Biochemist: Which surface does the minibinder cover on our target, a histidine kinase/HSP90-like ATPase domain-containing protein from Micrococcales?

The target sequence is: MEDTVVQSSDEVAPRPQTDAGIPSSRPPERFRPVRSWQLDSVTDLARVRRELLAEITAPHAEPQESLGRVPENMVLVASELATNALQHGLPPTVLSLSADDLDYLLDVCDTDLETTPVLAGERPSGAGGFGLLIAHRLSQEVGWYTTDETKHVWATFPAQR

The starting binder is: SREKAEELIRRVAERFGVDEERVRRRYEIAVEVAGNPDEFDAENAAMVYYIFTRHLGLPPEELIEVLEDYFTEEEIEAVEEFRNQ

Predicted starting complex, target first:
């Protein structure tokens, strides 16, 4: 018997709602810089993804054993955060990798101080919600904050399985 | 089913000339993020479409032609509505 598919086409509510997802917070202070990349457009993203993956995996003789799926997850989240900043933020856009003994930190920043990140105040569930869901499901923690000059969206990942 | 998922993975890898293990890892991420890793439902269809187009770079129309063999018409309609937003 074919089951009834419950489509969640119930409503495309104008949003965001209070359960929109990315808290306003700073990352833990324990991380040290590894590398940063400036992106001028989405055309830089293919190169930045390859270089990020290399930075994560090069210290490991057998990354599958020591990191598992973490490098792939980091690249996907970095792509979502960087694309969001390029499409909805203000230049320059900078992706940064930092690390400590236990974890990695990704940070994407731009100079749009006046709006919350699209990931935090997103469009209705169709097109806009998947970037947020990816970041939440694949990261240990995710947050955003501003300085006097920059807006940052960040995520953490385990540096070991 | 896992057998159906593996067939989809192989079909996509062959159709688009992409390494099968890359496709598998993206598929596994998509269905895990959607929350229903052992199912073929509308949420999985939409997330697979999103991740394959965005993170494997697959052409949308040709990808939908492949997905139509594995998902129901209603599930593909959900993907089409997502595309048109």
């Amino acid at each position: 018997m074919e089951d009834t598919v419950v489509q969640s086409s119930d409503e495309v509510a104008p949003r965001p709602q209070t359960d929109a997802g990315i808290p306003s917070s700073r990352p833990p202070e324990r991380f040290r810089p590894v590398r940063s990349w400036q992106l001028d457009s989405v055309t830089d993203l293919a190169r930045v993804r390859r270089e990020l993956l290399a930075e994560i995996t090069a210290p490991h003789a057998e990354p599958q054993e020591s990191l598992g799926r973490v490098p792939e997850n980091m690249v996907l989240v970095a792509s979502e955060l960087a694309t969001n900043a390029l499409q909805h933020g203000l230049p320059p856009t900078v992706l940064s990798l930092s690390a400590d003994d236990l974890d990695y930190l990704l940070d994407v920043c731009d100079t749009d101080l006046e709006t919350t990140p699209v990931l935090a105040g997103e469009r209705p569930s169709g097109a806009g919600g998947f970037g947020l869901l990816i970041a939440h499901r694949l990261s240990q923690e995710v947050g955003w904050y501003t300085t006097d000059e920059t807006k940052h969206v960040w995520a953490t990942f385990p540096a070991q399985r | 089913s896992r057998e159906k998922a593996e067939e989809l993975i192989r079909r996509v890898a062959e159709r688009f000339g992409v390494d099968e293990e890359r496709v598998r890892r993206r598929y596994e991420i998509a269905v895990e993020v959607a929350g229903n890793p052992d199912e073929f439902d509308a949420e999985n269809a939409a997330m697979v479409y999103y991740i394959f187009t965005r993170h494997l770079g697959l052409p949308p129309e040709e990808l939908i032609e492949v997905l139509e063999d594995y998902f129901t018409e209603e599930e593909i309609e959900a993907v089409e509505e997502f595309r048109n937003q």

Structural biologist: A mostly helical surface, where the target's hydrophobic Leu76, Phe130, Leu133, Ile134 and Leu138 lie alongside its charged Arg69, Glu72, Glu80 and Arg137. The binder meets it mainly with helices 2 and 3. All structures here are models, and every effect on binding is computed from them rather than measured.

Biochemist: True or false: with R25Y/G35N/E39P, the binder is predicted to bind less well than the starting design.

Structural biologist: True. In binder helix 2, Tyr25 gives up arginine's salt bridge to target Glu72, lying against target Arg69 and Glu72 and hydrogen-bonding to Asn73 instead. In the binder's loop, Asn35 leans on target Arg137, while Pro39 makes no lasting contact. The binder shifts and its Ala46 leaves target Phe130, but no single edit can be blamed.

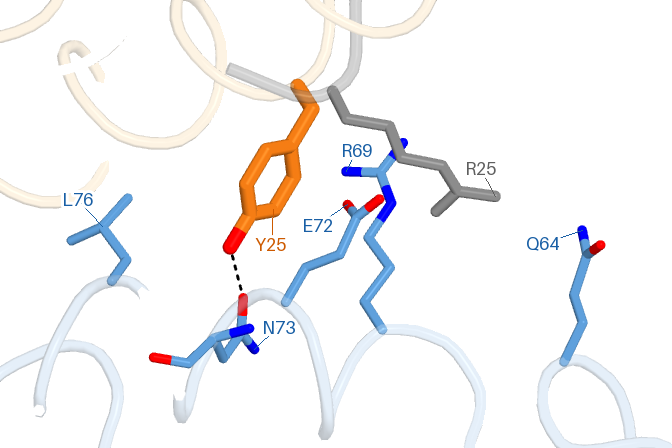
R25Y near target Arg69, Glu72 and Asn73, with the old side chain gray, the new one orange and target residues blue. Only one of the repeated predictions is pictured each time, with dashes for its possible hydrogen bonds; only those that persist from model to model count as bonds in the text.

Biochemist: Is binding enhanced by E28D/A42N/Y50V?

Structural biologist: No, it is predicted to diminish. The shorter Asp28 loses the salt bridge to target Arg69. In binder helix 3, Tyr50 hydrogen-bonds to target Glu80 and rests against Phe130 and Ile134; valine keeps only Phe130. Binder position 42 stays off the interface, and the pose shifts. Both shortened side chains plausibly lack the reach.

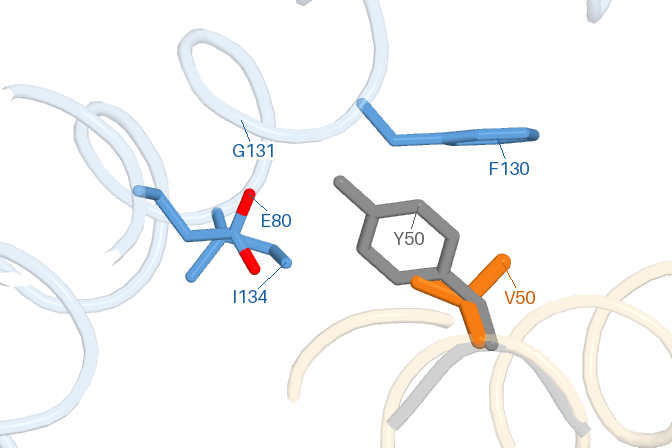
Y50V with target Glu80, Phe130 and Ile134.

Biochemist: Can V33A/A34R/F82Y be regarded as beneficial?

Structural biologist: No, it is modelled as detrimental. Binder Val33 nestles among target Leu133, Ile134, Arg137 and Leu138. Alanine keeps the backbone hydrogen bond and contact with Arg137 but loses the hydrophobic three, a likely cost. Binder Arg34 only grazes that arginine, and Tyr82 keeps target Phe130 but loses Ala127.

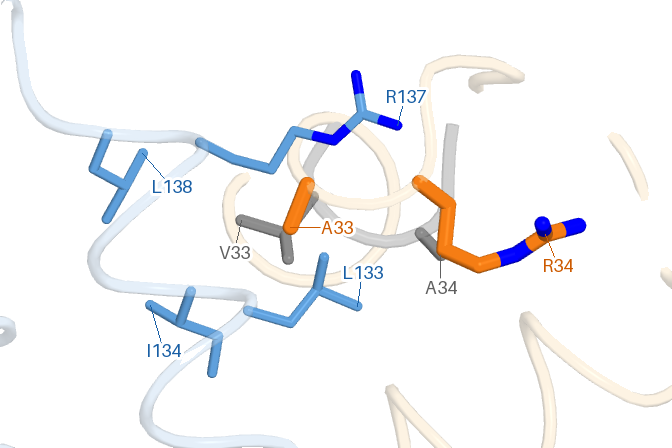
V33A/A34R with target Leu133, Ile134, Arg137 and Leu138.

Biochemist: Would R26E/Y50L make a stronger or weaker binder?

Structural biologist: Far weaker, by prediction. No reliable complex emerges, so there are no new contacts to read. Binder Arg26 only skims target Glu72 and Leu76, whereas leucine at 50 cannot supply tyrosine's hydrogen bond to target Glu80. I suspect the missing tyrosine, though an acid near target Glu72 could also hurt.

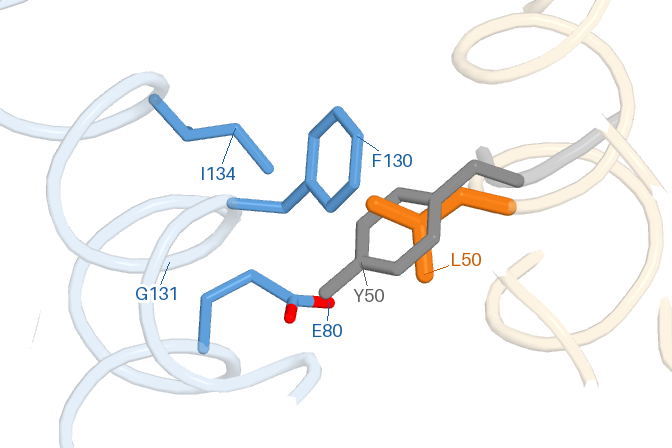
Y50L with target Glu80, Phe130 and Ile134.

Biochemist: How does R2S/E7R/F82L alter recognition of the target?

Structural biologist: Predicted recognition improves, making this the running best. Binder positions 2 and 7 have no stable target contact before or after. In binder helix 5, Leu82 keeps phenylalanine's hydrophobic contact with target Phe130 but loses Ala127. The contacts don't explain the gain.

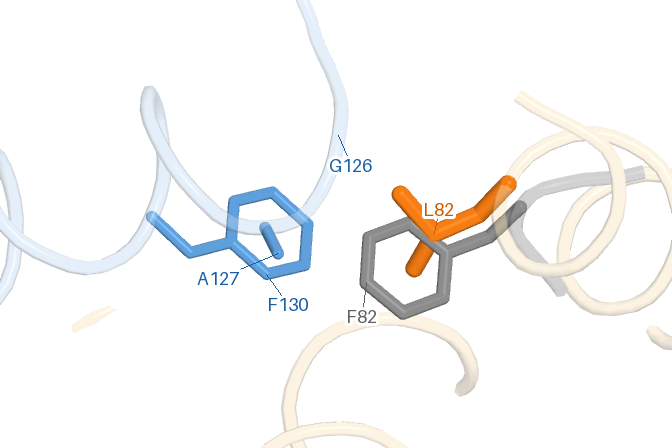
F82L with target Gly126, Ala127 and Phe130.

Biochemist: Briefly: S1P/R25Y and binding?

Structural biologist: The pair impairs it in the model. Binder Pro1 is away from the target. Tyr25 trades the salt bridge with target Glu72 for contact with Arg69 and a hydrogen bond to Asn73. Meanwhile binder Val33 loses target Leu138, and binder Met47 loses target Ile134, so looser hydrophobic packing may be responsible.

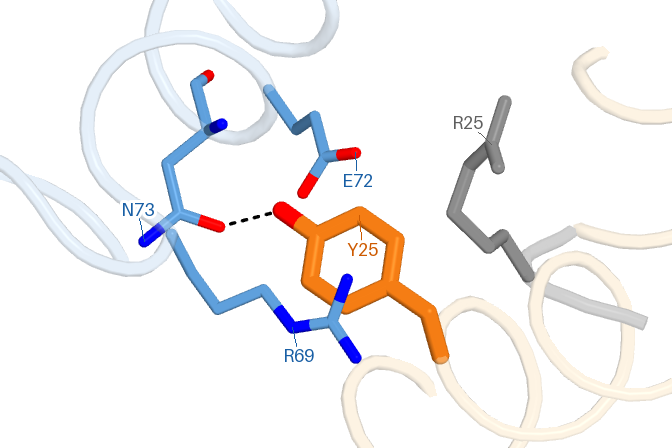
R25Y with target Arg69, Glu72 and Asn73.

Biochemist: True or false: E28K/I29K/E32S lowers predicted binding relative to the running best.

Structural biologist: True. Binder Lys28 forfeits the salt bridge to target Arg69, and Ser32 loses a backbone hydrogen bond with target Arg137. Binder Lys29 retains isoleucine's contacts with target Leu76 and Leu138 and adds a hydrogen bond to Asn73. Removing two acids and adding two lysines probably suits this arginine-bearing edge poorly.

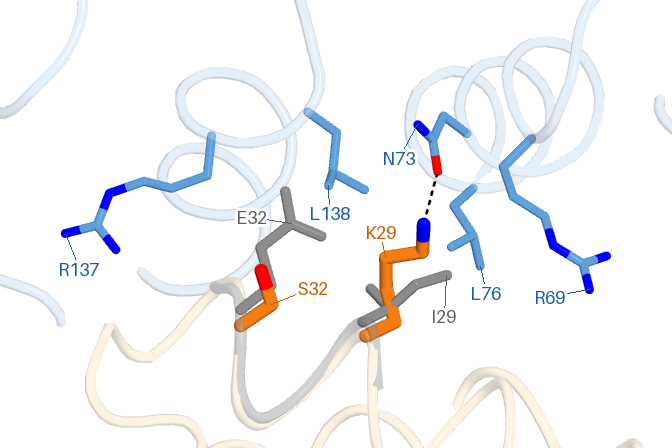
I29K/E32S with target Arg69, Asn73, Leu76, Arg137 and Leu138.

Biochemist: Does I29V/V33M/L82P enhance binding?

Structural biologist: No, predicted binding drops sharply, and the binder cannot be placed with confidence. All three are hydrophobic contact sites: binder 29 against target Leu76 and Leu138, 33 around target Ile134, and 82 against target Phe130. Methionine may fit valine's niche badly, and proline may disrupt helix 5, but the effects are inseparable.

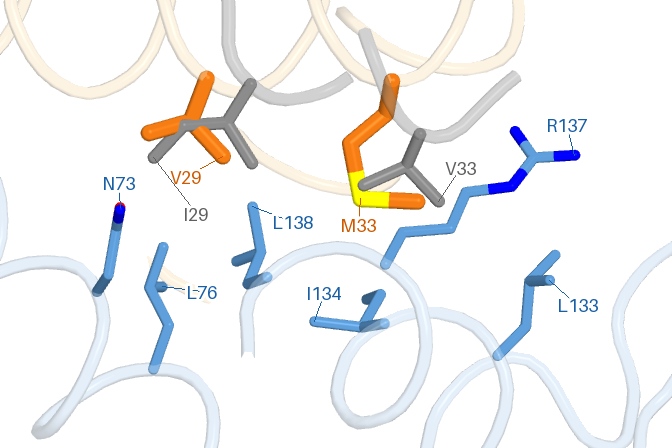
V33M/I29V with target Leu76, Leu133, Ile134, Arg137 and Leu138.

Biochemist: Is R25Y/V33M/A34E beneficial for engaging the target?

Structural biologist: No, it is computed to be strongly detrimental. Binder Met33 keeps target Leu133 and Ile134 but loses Leu138 and Arg137, backbone hydrogen bond included. Binder Glu34 finds no partner. Tyr25 again hydrogen-bonds to target Asn73, while binder Arg26 takes over the salt bridge to target Glu72. Binder Glu28 and Ile29 lose target Arg69 and Leu76, respectively. The longer methionine may unseat helix 2.

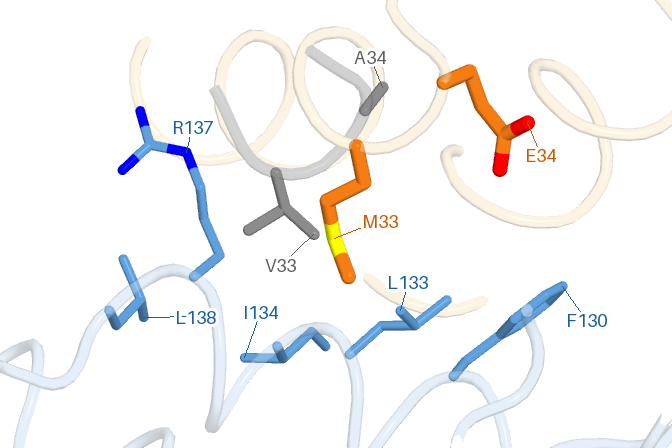
V33M/A34E with target Leu133, Ile134, Arg137 and Leu138.

Biochemist: With R25Y/A46V, would you call the binder stronger or weaker?

Structural biologist: Weaker, as modelled. Binder Val46 touches target Phe130 just as alanine does, so its bulk adds no partner. Tyr25 swaps the salt bridge to target Glu72 for a hydrogen bond to Asn73. Once more, binder Val33 and Met47 slip off target Leu138 and Ile134, which may outweigh that bond.

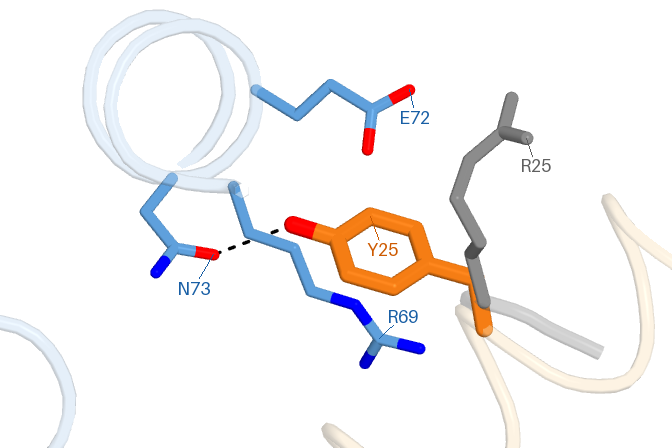
R25Y with target Arg69, Glu72 and Asn73.

Biochemist: What does I51V/R54M do to recognition?

Structural biologist: It is expected to worsen. Both sit in binder helix 3. Val51, a carbon shorter, scarcely reaches target Ile134, and neutral Met54 cannot keep arginine's salt bridge to target Glu80. Either loss could account for it.

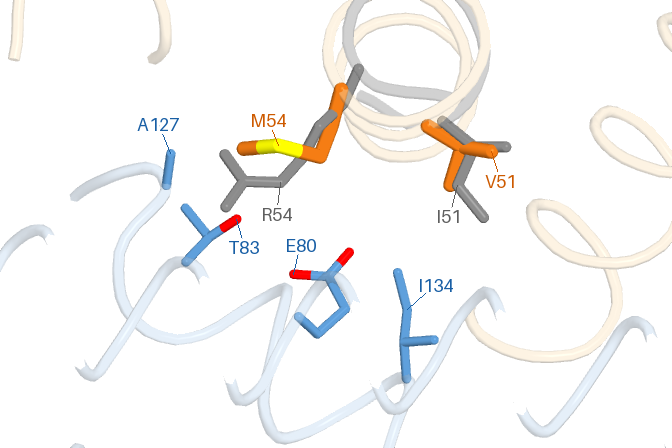
R54M/I51V with target Glu80, Thr83 and Ile134.

Biochemist: In short: R25Y/R26H and binding?

Structural biologist: The pair improves predicted binding and becomes the running best. Binder Tyr25 gives up the salt bridge but now lies against target Arg69, Glu72 and Leu76, hydrogen-bonding to the Asn73 side chain and the backbones of Glu72 and Asn73. Binder His26, like arginine, only brushes target Leu76, and binder His55 gains a hydrogen bond to target Arg49. Since earlier Tyr25 variants lose ground, histidine may help the ring settle, though neither edit appears alone.

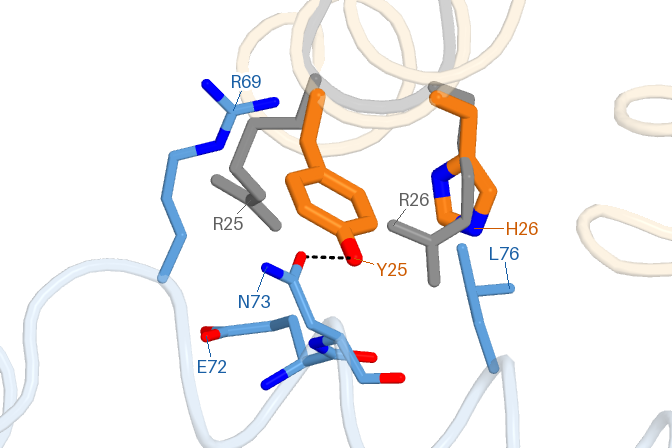
R25Y/R26H with target Arg69, Glu72, Asn73 and Leu76.

Biochemist: True or false: with S1P/I29A/E80R, predicted binding falls short of the running best.

Structural biologist: False; it is predicted to bind better, and all three edits carry forward. Binder Pro1 and Arg80 form no persistent target contacts. Binder Ala29 gives up isoleucine's packing against target Leu76 and Leu138, merely skimming Arg69 and Leu76. A small residue might leave room for nearby Tyr25, but the contacts offer no clear explanation.

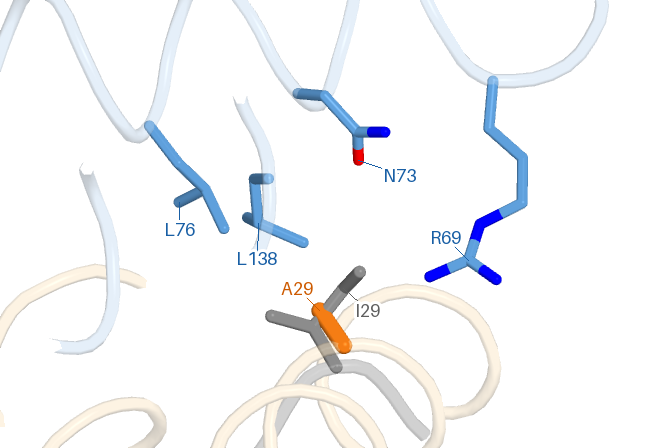
I29A with target Arg69, Asn73, Leu76 and Leu138.

Biochemist: Is binding enhanced by M47E/R54K/L82F?

Structural biologist: No, it is greatly diminished in the prediction. Binder Glu47 still touches target Phe130, but puts a charge against a hydrophobic ring. Lys54, though positive, loses arginine's hold on target Glu80 and Thr83, perhaps lacking its reach and broad hydrogen-bonding tip. Binder Phe82 contacts target Gly126 instead of Phe130.

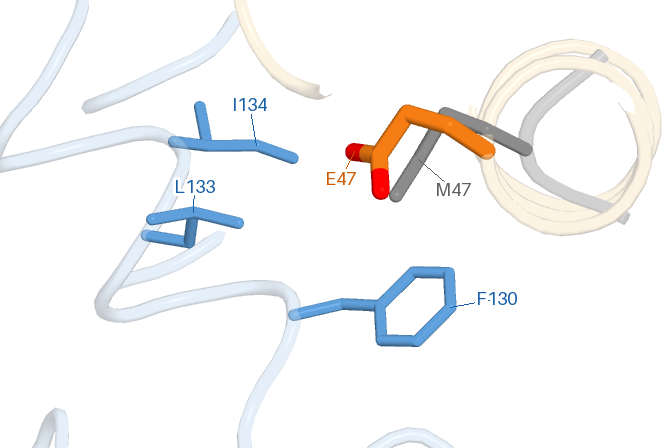
M47E with target Phe130, Leu133 and Ile134.

Biochemist: Can E20V/Y25R/A46V be considered beneficial?

Structural biologist: No, the prediction is that it is detrimental. Binder Arg25 restores the salt bridge to target Glu72 but loses tyrosine's hydrogen bonds and its contact with target Leu76. Binder Val20 stays off the interface, and Val46 remains against target Phe130. Binder Arg22 also approaches the like-charged target Arg49, and binder Arg54 leaves target Thr83. This fits a preference for tyrosine here, without isolating it.

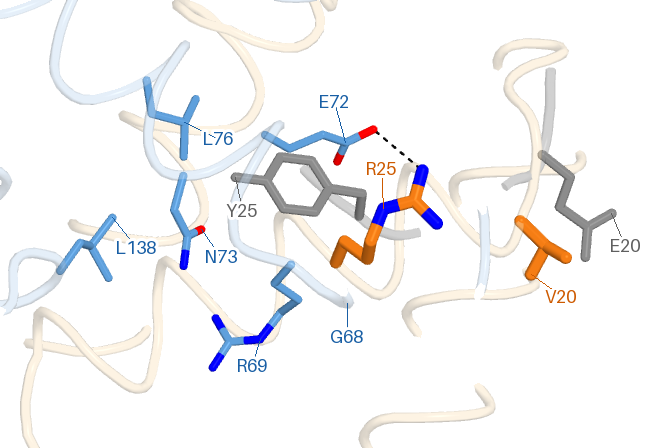
Y25R/E20V with target Arg69, Glu72, Asn73 and Leu76.

Biochemist: Which design comes out best overall?

Structural biologist: The one combining R2S/E7R/F82L, R25Y/R26H and S1P/I29A/E80R. It is predicted to bind far better than the start, with a confidently modelled interface.

Its sequence is: PSEKAERLIRRVAERFGVDEERVRYHYEAAVEVAGNPDEFDAENAAMVYYIFTRHLGLPPEELIEVLEDYFTEEEIEAVRELRNQ

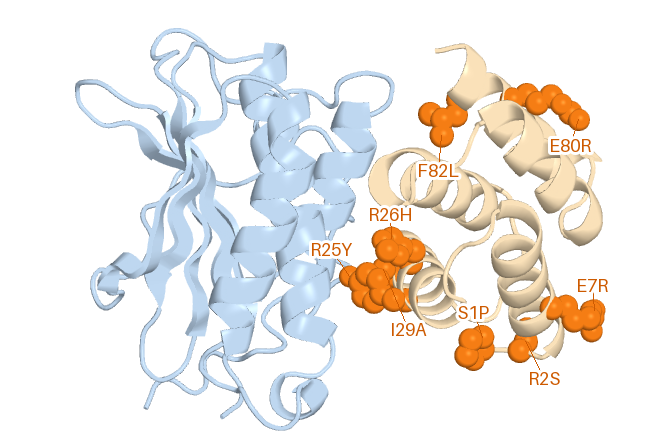
The final complex, with the target pale blue, the binder pale orange and side chains that differ from the start as orange spheres.

Biochemist: So what does this target want from a binder?

Structural biologist: The predictions favor uncharged, well-fitted side chains on its hydrophobic patch: binder Val33 among target Leu133, Ile134 and Leu138, binder Ile51 against target Ile134, and binder Ala46, Met47 and Leu82 around target Phe130. Binder Tyr50 links that patch to target Glu80, which also takes a salt bridge from binder Arg54 and a hydrogen bond from binder His55.

Near target Glu72 and Asn73, they favor a hydrogen-bonding ring, binder Tyr25, in the company of His26 and a small Ala29. Target Arg69 suits an acid, supplied in the best design by binder Glu32.

With the caution that edits come in groups, the predictions argue against shrinking or lengthening binder Val33, replacing Tyr50 with an aliphatic residue or Arg54 with methionine or lysine, placing a charge against target Phe130, and stripping the acids that face the target's arginines.